Client: A glutamate sits among hydrophobic side chains at this site on bacterial beta-hydroxyacyl-ACP dehydratase, and I want to know what a binder should put around it.

The target is: MDNDIRNEFEKGTAKPYNILPHSFPFVMLDKVLDVEKGRRGKGEKLVTCDDYPGRGDMFPQVLLLEASAQLSGIVSGREEGGYLAGMKNIHFEKNVMPGDVVEFESVMQGVFGGMYIFRVSARVGNETVMKGDIYLALA

The starting minibinder, 71 residues long, is: MSERERRYRRKIRSFLRRQMEIQRRKEEGDPDADEEMLELLLEVRKFILSYGAEDDPELAEALEKYDPRRI

Here is the predicted structure of the unmutated complex.
Amino acid sequence: MDNDIRNEFEKGTAKPYNILPHSFPFVMLDKVLDVEKGRRGKGEKLVTCDDYPGRGDMFPQVLLLEASAQLSGIVSGREEGGYLAGMKNIHFEKNVMPGDVVEFESVMQGVFGGMYIFRVSARVGNETVMKGDIYLALA
Amino acid sequence: MSERERRYRRKIRSFLRRQMEIQRRKEEGDPDADEEMLELLLEVRKFILSYGAEDDPELAEALEKYDPRRI
């Protein structure tokens, strides 16, 4: 069963909230693409006014980090979920607006005692909107 | 615009100001900036979930056990 759900996400055919510890309203990814477990993966989010309480002209940019953390959890291949343990070198380069399609990438850098380290980025078109490193701890 | 929505917008503006200040301090070499960004994210997560739960008793009950660091 879990493998079937993973295969659907690896093919980009199912919403990711079925394999994440969070459910609506906090699932931030519309698609998960090109996932190589333990190595890298991509995700995609269309920003709309309905994705969070509020208006798109005030999208809280830290939610790009939330989406990246969710993607990193999927890339880790750990089905039990985990905890957001830390962040390093976080930079937001540009705002995002309703109508933007944000492409996320997470590249696993290593594992150190159950601490999983990912280099993450988010782009709209060819422009980087966020980048940094995310640390997940698996319980 | 409702009072609930005014409260949301005010809080989101506060989060954005804090994010910009944290980024400025990161550029100036503050060693605590990355940890503060994580704390801000956790506050935003909790706020969004709590905002959505105001009219949803099942979500509100679930949030009593919510660990804001959980992914």

Consultant: That is target Glu66, which forms a salt bridge with binder Arg45. Two binder helices and the tail make up the interface. Every structure and outcome here is predicted by a model, and none is measured. Each step is compared with the parent sequence, meaning the best design so far.

Client: Start with Lys26Ala in the binder's first helix. The lysine hydrogen-bonds to target Asn89.

Consultant: It ranks about the same. Alanine makes no lasting contact, so that hydrogen bond seems dispensable.

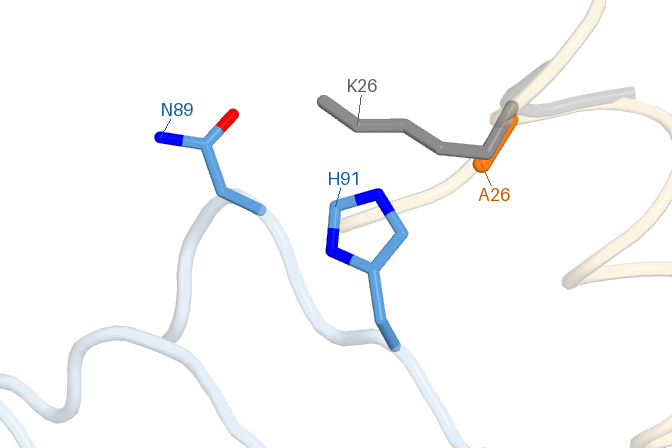
Lys26Ala, with the old side chain gray, the new one orange, and target Asn89 and His91 blue. Throughout, dashed lines are the polar contacts of just the one model drawn; the discussion ignores those that don't recur across predictions.

Client: What about Tyr8His? The tyrosine rests on target Pro53.

Consultant: Computed binding holds level. Histidine also lies against Pro53, suggesting that either ring serves.

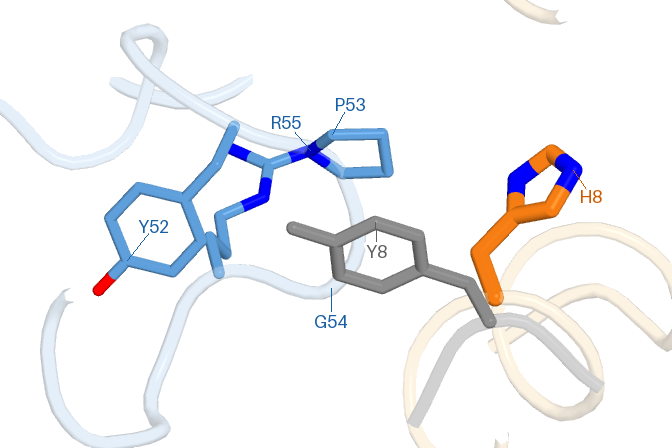
Tyr8His beside target Tyr52, Pro53, Gly54 and Arg55.

Client: And Ile48Tyr, in the second helix? The isoleucine touches target Phe26, Pro53 and Leu63.

Consultant: The ranking hardly moves. Tyrosine keeps only Leu63, though contacts gained elsewhere may compensate.

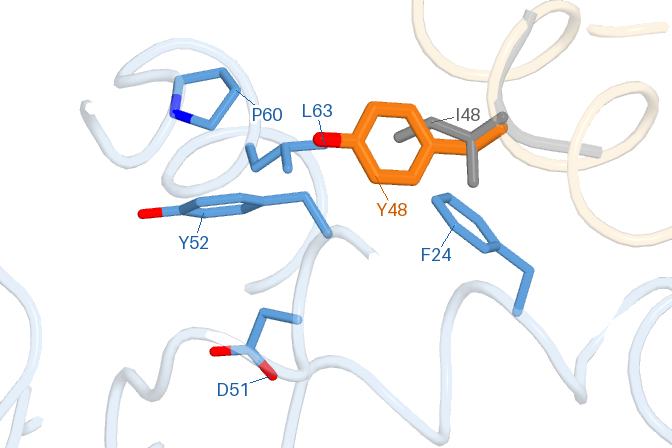
Ile48Tyr near target Phe24, Tyr52 and Leu63, with the old binder laid onto the new pose.

Client: Arg13Asn replaces an arginine lying against target Met58.

Consultant: Computed binding is essentially unchanged. Asparagine has no regular partner, so that packing probably contributes little.

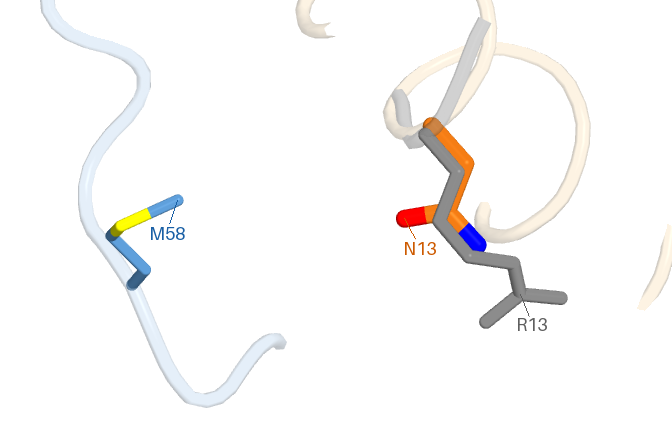
Arg13Asn beside target Met58.

Client: Tyr51Phe alters a residue with no stable target contact.

Consultant: It ties with the parent sequence. Phenylalanine makes none either, and the hydroxyl appears unimportant.

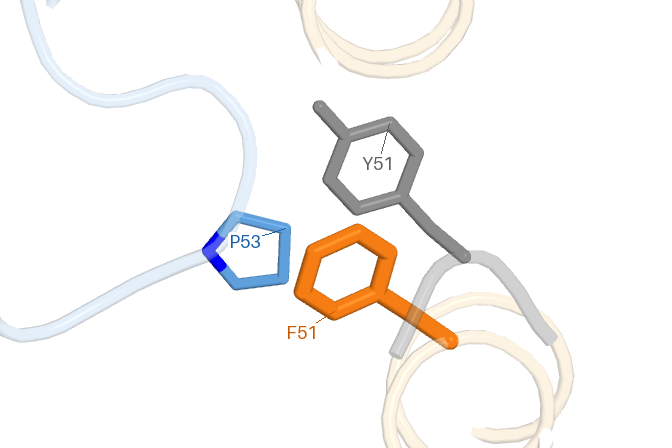
Tyr51Phe with target Pro53.

Client: How does Tyr8Phe fare, back at the ring on target Pro53?

Consultant: It ranks much the same. Phenylalanine touches target Tyr52 as well as Pro53, with no evident benefit.

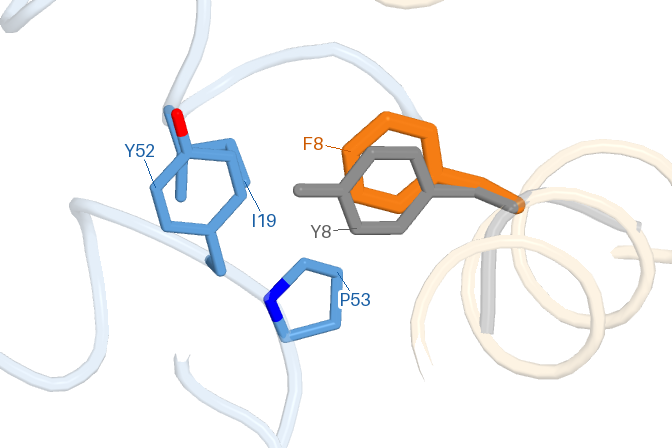
Tyr8Phe near target Ile19, Tyr52 and Pro53, with the old binder laid onto the new pose.

Client: Gln23Leu? The glutamine leans on target Phe92.

Consultant: Computed binding stays about where it is. Leucine keeps that contact, so extra hydrophobicity apparently buys little here.

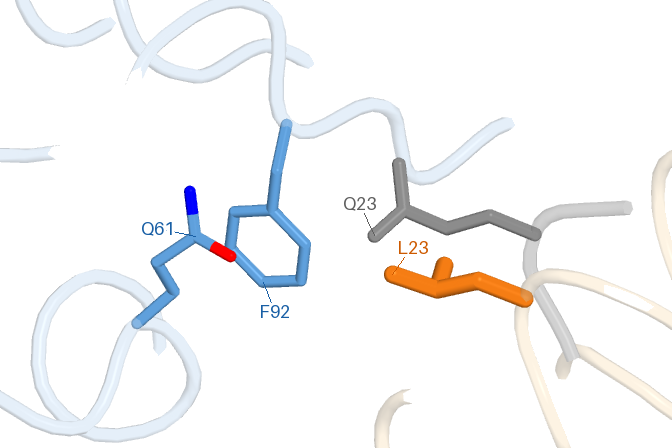
Gln23Leu beside target Gln61 and Phe92.

Client: Ile48Arg puts a charge where isoleucine meets target Phe26, Pro53 and Leu63.

Consultant: Computed binding goes up, and this becomes the parent sequence. The binder shifts, and arginine lies against Phe26 while hydrogen-bonding to the backbone of target Pro25. Its flexible stem may preserve packing while its tip finds a polar partner that neither isoleucine nor tyrosine engages. Binder Arg13 also gains a salt bridge to target Asp57, so the benefit may be spread across the new pose.

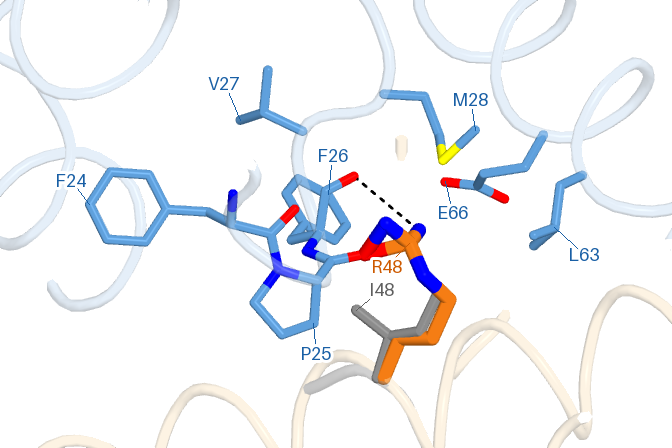
Ile48Arg near target Phe24, Pro25, Phe26 and Leu63, with the old binder laid onto the new pose.

Client: What does Tyr8Phe do in this background, where the tyrosine has no consistent contact?

Consultant: It ranks worse. Phenylalanine reaches target Pro53, but the binder moves and its Arg13 loses the salt bridge to target Asp57. The rearrangement may be the cost, since the same substitution is neutral in the starting design.

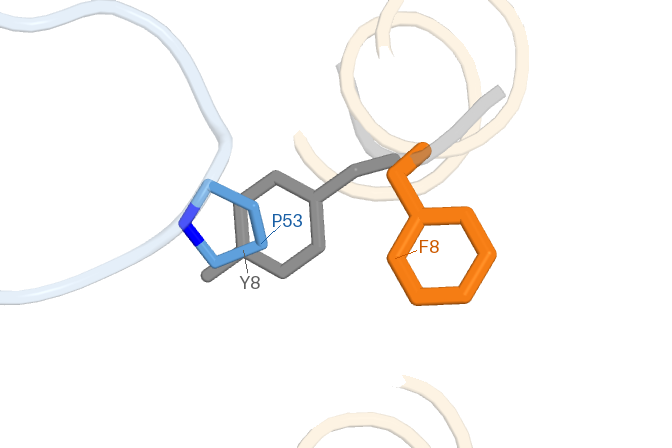
Tyr8Phe beside target Pro53, with the old binder laid onto the new pose.

Client: Take Ile12Pro with Asp34Gln. The isoleucine touches target Pro53 and Pro60. The aspartate touches target Lys88 and hydrogen-bonds to the backbone of Asn89 and Ile90.

Consultant: Computed binding goes down sharply, and the binder cannot be placed reliably. Proline probably disrupts the first helix, and glutamine may lose the backbone bonds, but their effects cannot be separated.

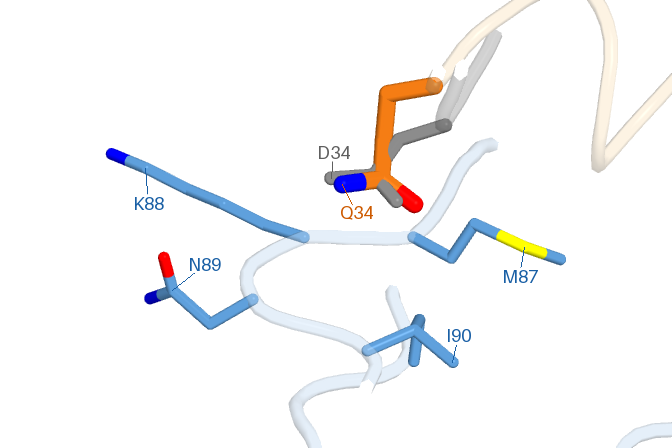
Asp34Gln with target Met87, Lys88, Asn89 and Ile90.

Client: Lys26Asn with Arg69Lys? The lysine only grazes target Ile90 and His91. The arginine, in the tail, rests on target Tyr83 and bonds to the Leu84 backbone through both its main chain and its side chain.

Consultant: The pair ranks worse. In a shifted pose, binder Asn26 bonds to the Ile90 backbone, while binder Lys69 keeps the packing and main-chain bond but lacks the side-chain bond. That loss may matter, though either substitution could be responsible.

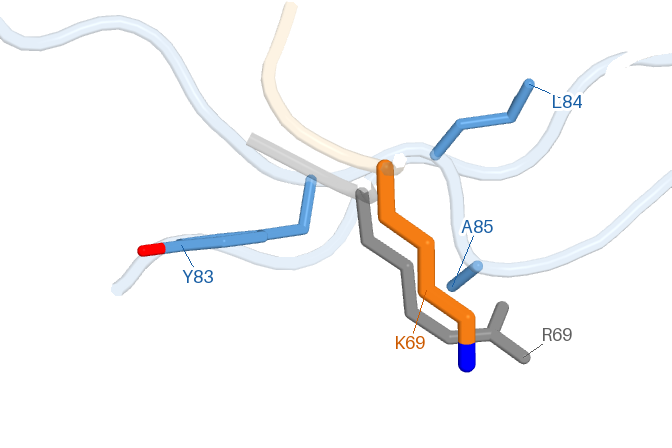
Arg69Lys beside target Tyr83, Leu84 and Ala85.

Client: Leu38Phe with Arg69Tyr changes that same arginine, plus a leucine lying on target Leu84, Gly86 and Met87.

Consultant: There is little change in computed binding. Phenylalanine adds target Ala85, while tyrosine retains only the main-chain bond to Leu84. A gain may offset a loss, or both may be tolerated.

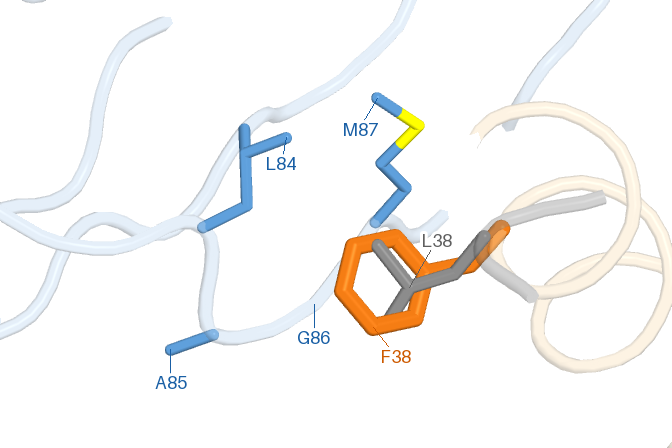
Leu38Phe beside target Leu84, Ala85, Gly86 and Met87.

Client: And Arg9Pro with Leu38Ser? This arginine touches target Pro53, and the leucine covers the strand just described.

Consultant: Computed binding goes down. Proline makes no lasting contact, and serine trades the packing for a hydrogen bond to the backbone of target Met87. Helix strain and lost hydrophobic cover are both plausible causes.

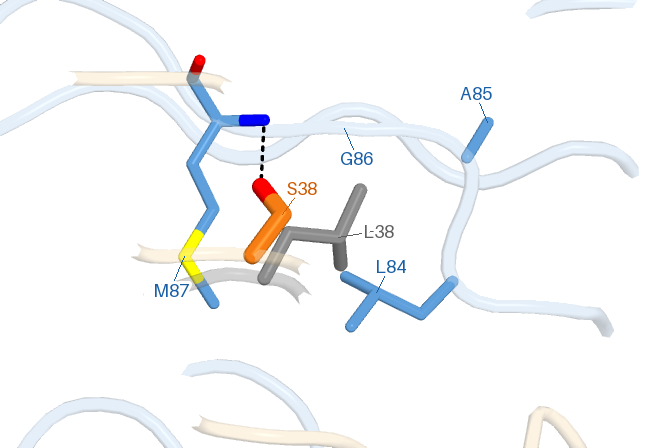
Leu38Ser beside target Leu84, Ala85, Gly86 and Met87.

Client: Consider Gln19Arg with Lys26Ala. The glutamine hydrogen-bonds to target Gln61 and the backbone of Gln61 and Val62, and touches Phe92. The lysine brushes target Ile90 and His91.

Consultant: This ranks far worse, with no dependable pose. Lys26Ala alone is neutral in the starting design, so suspicion falls on Gln19Arg, although the background differs. Arginine is longer and its side chain cannot accept hydrogen bonds, which probably spoils that network.

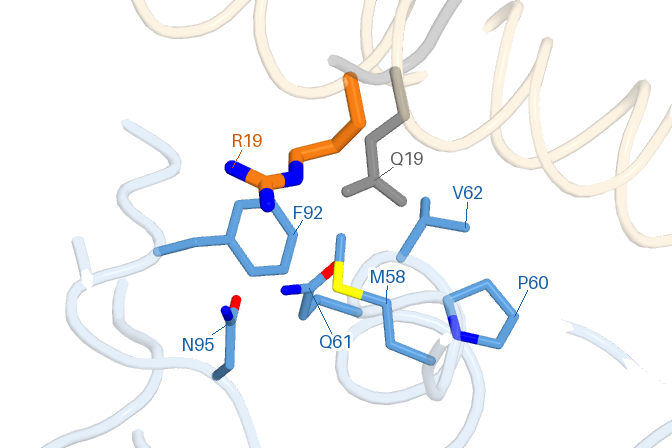
Gln19Arg with target Pro60, Gln61, Val62 and Phe92.

Client: What about Lys26Leu alone, at that glancing contact with target Ile90 and His91?

Consultant: It ranks worse. Leucine settles against Ile90, but the pose changes and binder Met20 leaves target Met58. The new contact may draw the binder into a poorer overall fit.

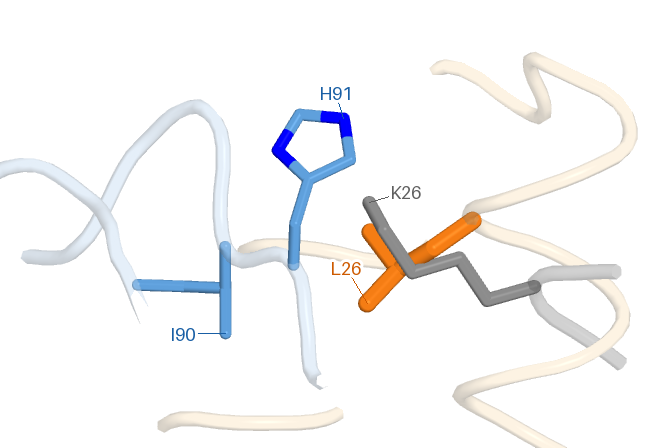
Lys26Leu beside target Ile90 and His91.

Client: Leu41Arg? The leucine sits against target Val62, Glu66 and Met87.

Consultant: Computed binding goes down steeply, and no trustworthy pose emerges. Despite the nearby glutamate, this spot probably needs a compact hydrophobic side chain and cannot house a long, charged one.

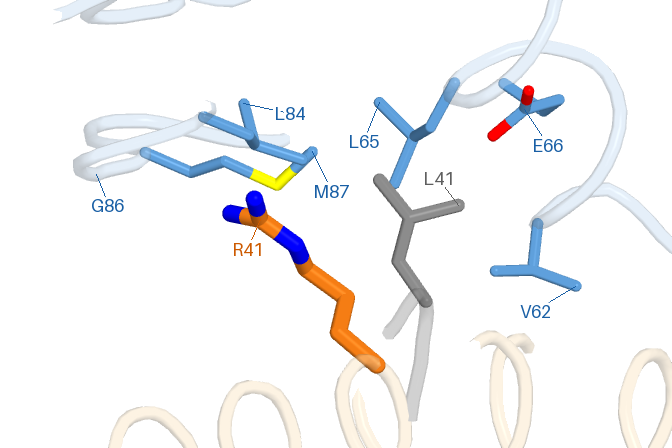
Leu41Arg laid onto the earlier design's pose, near target Val62, Leu65, Glu66 and Met87.

Client: Now Gln23Asn with Leu49Phe. The glutamine touches target Phe92, and the leucine target Phe26.

Consultant: Together they rank better, and both enter the parent sequence. The binder repositions, asparagine hydrogen-bonds to target Gln61, and phenylalanine contacts target Phe24 as well as Phe26. The polar bond, the broader aromatic packing or both could account for it.

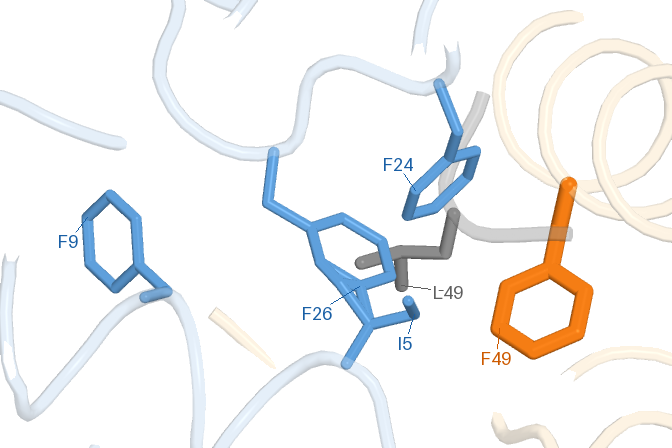
Leu49Phe with target Ile5, Phe9, Phe24 and Phe26.

Client: Asp55Val changes a second-helix residue that has no persistent target contact.

Consultant: Computed binding goes up, so the parent sequence takes this too. Valine has no persistent contact either. The pose adjusts, bringing binder Leu16 and Met20 onto target Met58. The effect may be indirect, and the contacts do not show how it arises.

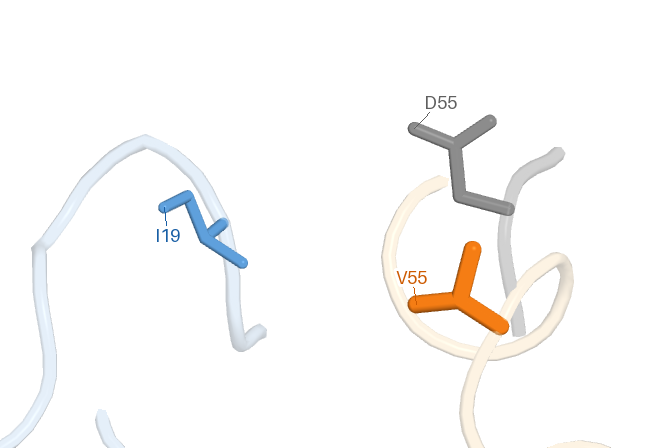
Asp55Val with target Ile19.

Client: And Ala62Glu, in the binder's third helix? The alanine has no regular partner on the target.

Consultant: It ranks about level and is not kept. Glutamate also finds no partner, which probably explains the indifference.

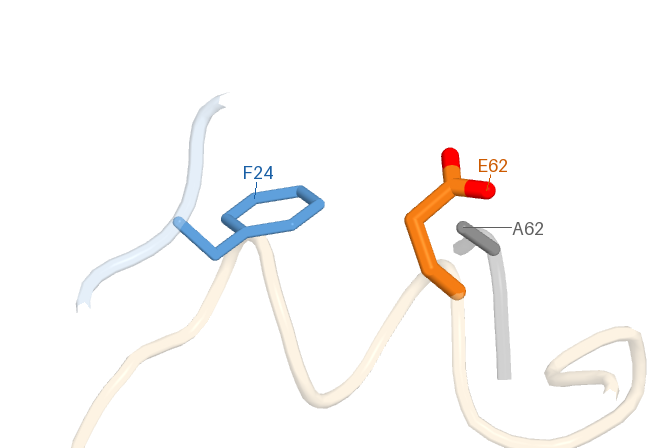
Ala62Glu with target Phe24.

Client: Which design comes out best overall?

Consultant: The one carrying Gln23Asn, Ile48Arg, Leu49Phe and Asp55Val. It ranks far better than the start, and its interface is predicted with confidence.

Its sequence is: MSERERRYRRKIRSFLRRQMEINRRKEEGDPDADEEMLELLLEVRKFRFSYGAEVDPELAEALEKYDPRRI

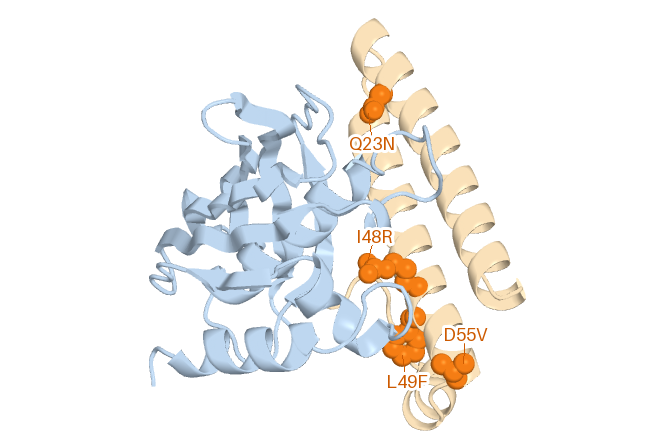
The final complex, with the target pale blue, the binder pale orange and side chains that differ from the start as orange spheres.

Client: So what does this target want from a binder?

Consultant: The predictions favor a hydrophobic core with well-placed polar groups around it. Binder Met37, Leu40 and Leu41 cover target Val62, and binder Leu38 lies along target Leu84, Gly86 and Met87. Binder Gln19 hydrogen-bonds to target Gln61 and Val62, and binder Asp34 to the backbone of target Asn89 and Ile90. Binder Arg45 and Arg13 pair with target Glu66 and Asp57 respectively, while the tail bonds backbone to backbone with target Gly82 and Leu84. Several of these roles rest on the modelled structure alone.

They also favor arginine at binder position 48, which ends up against target Phe24 without its earlier Pro25 bond, along with asparagine at 23 and phenylalanine at 49 as a pair, and valine at 55. They argue against arginine at 41 and probably at 19, and against leucine at 26. Less certainly, because these come in pairs, they disfavor prolines in the first helix and serine at 38.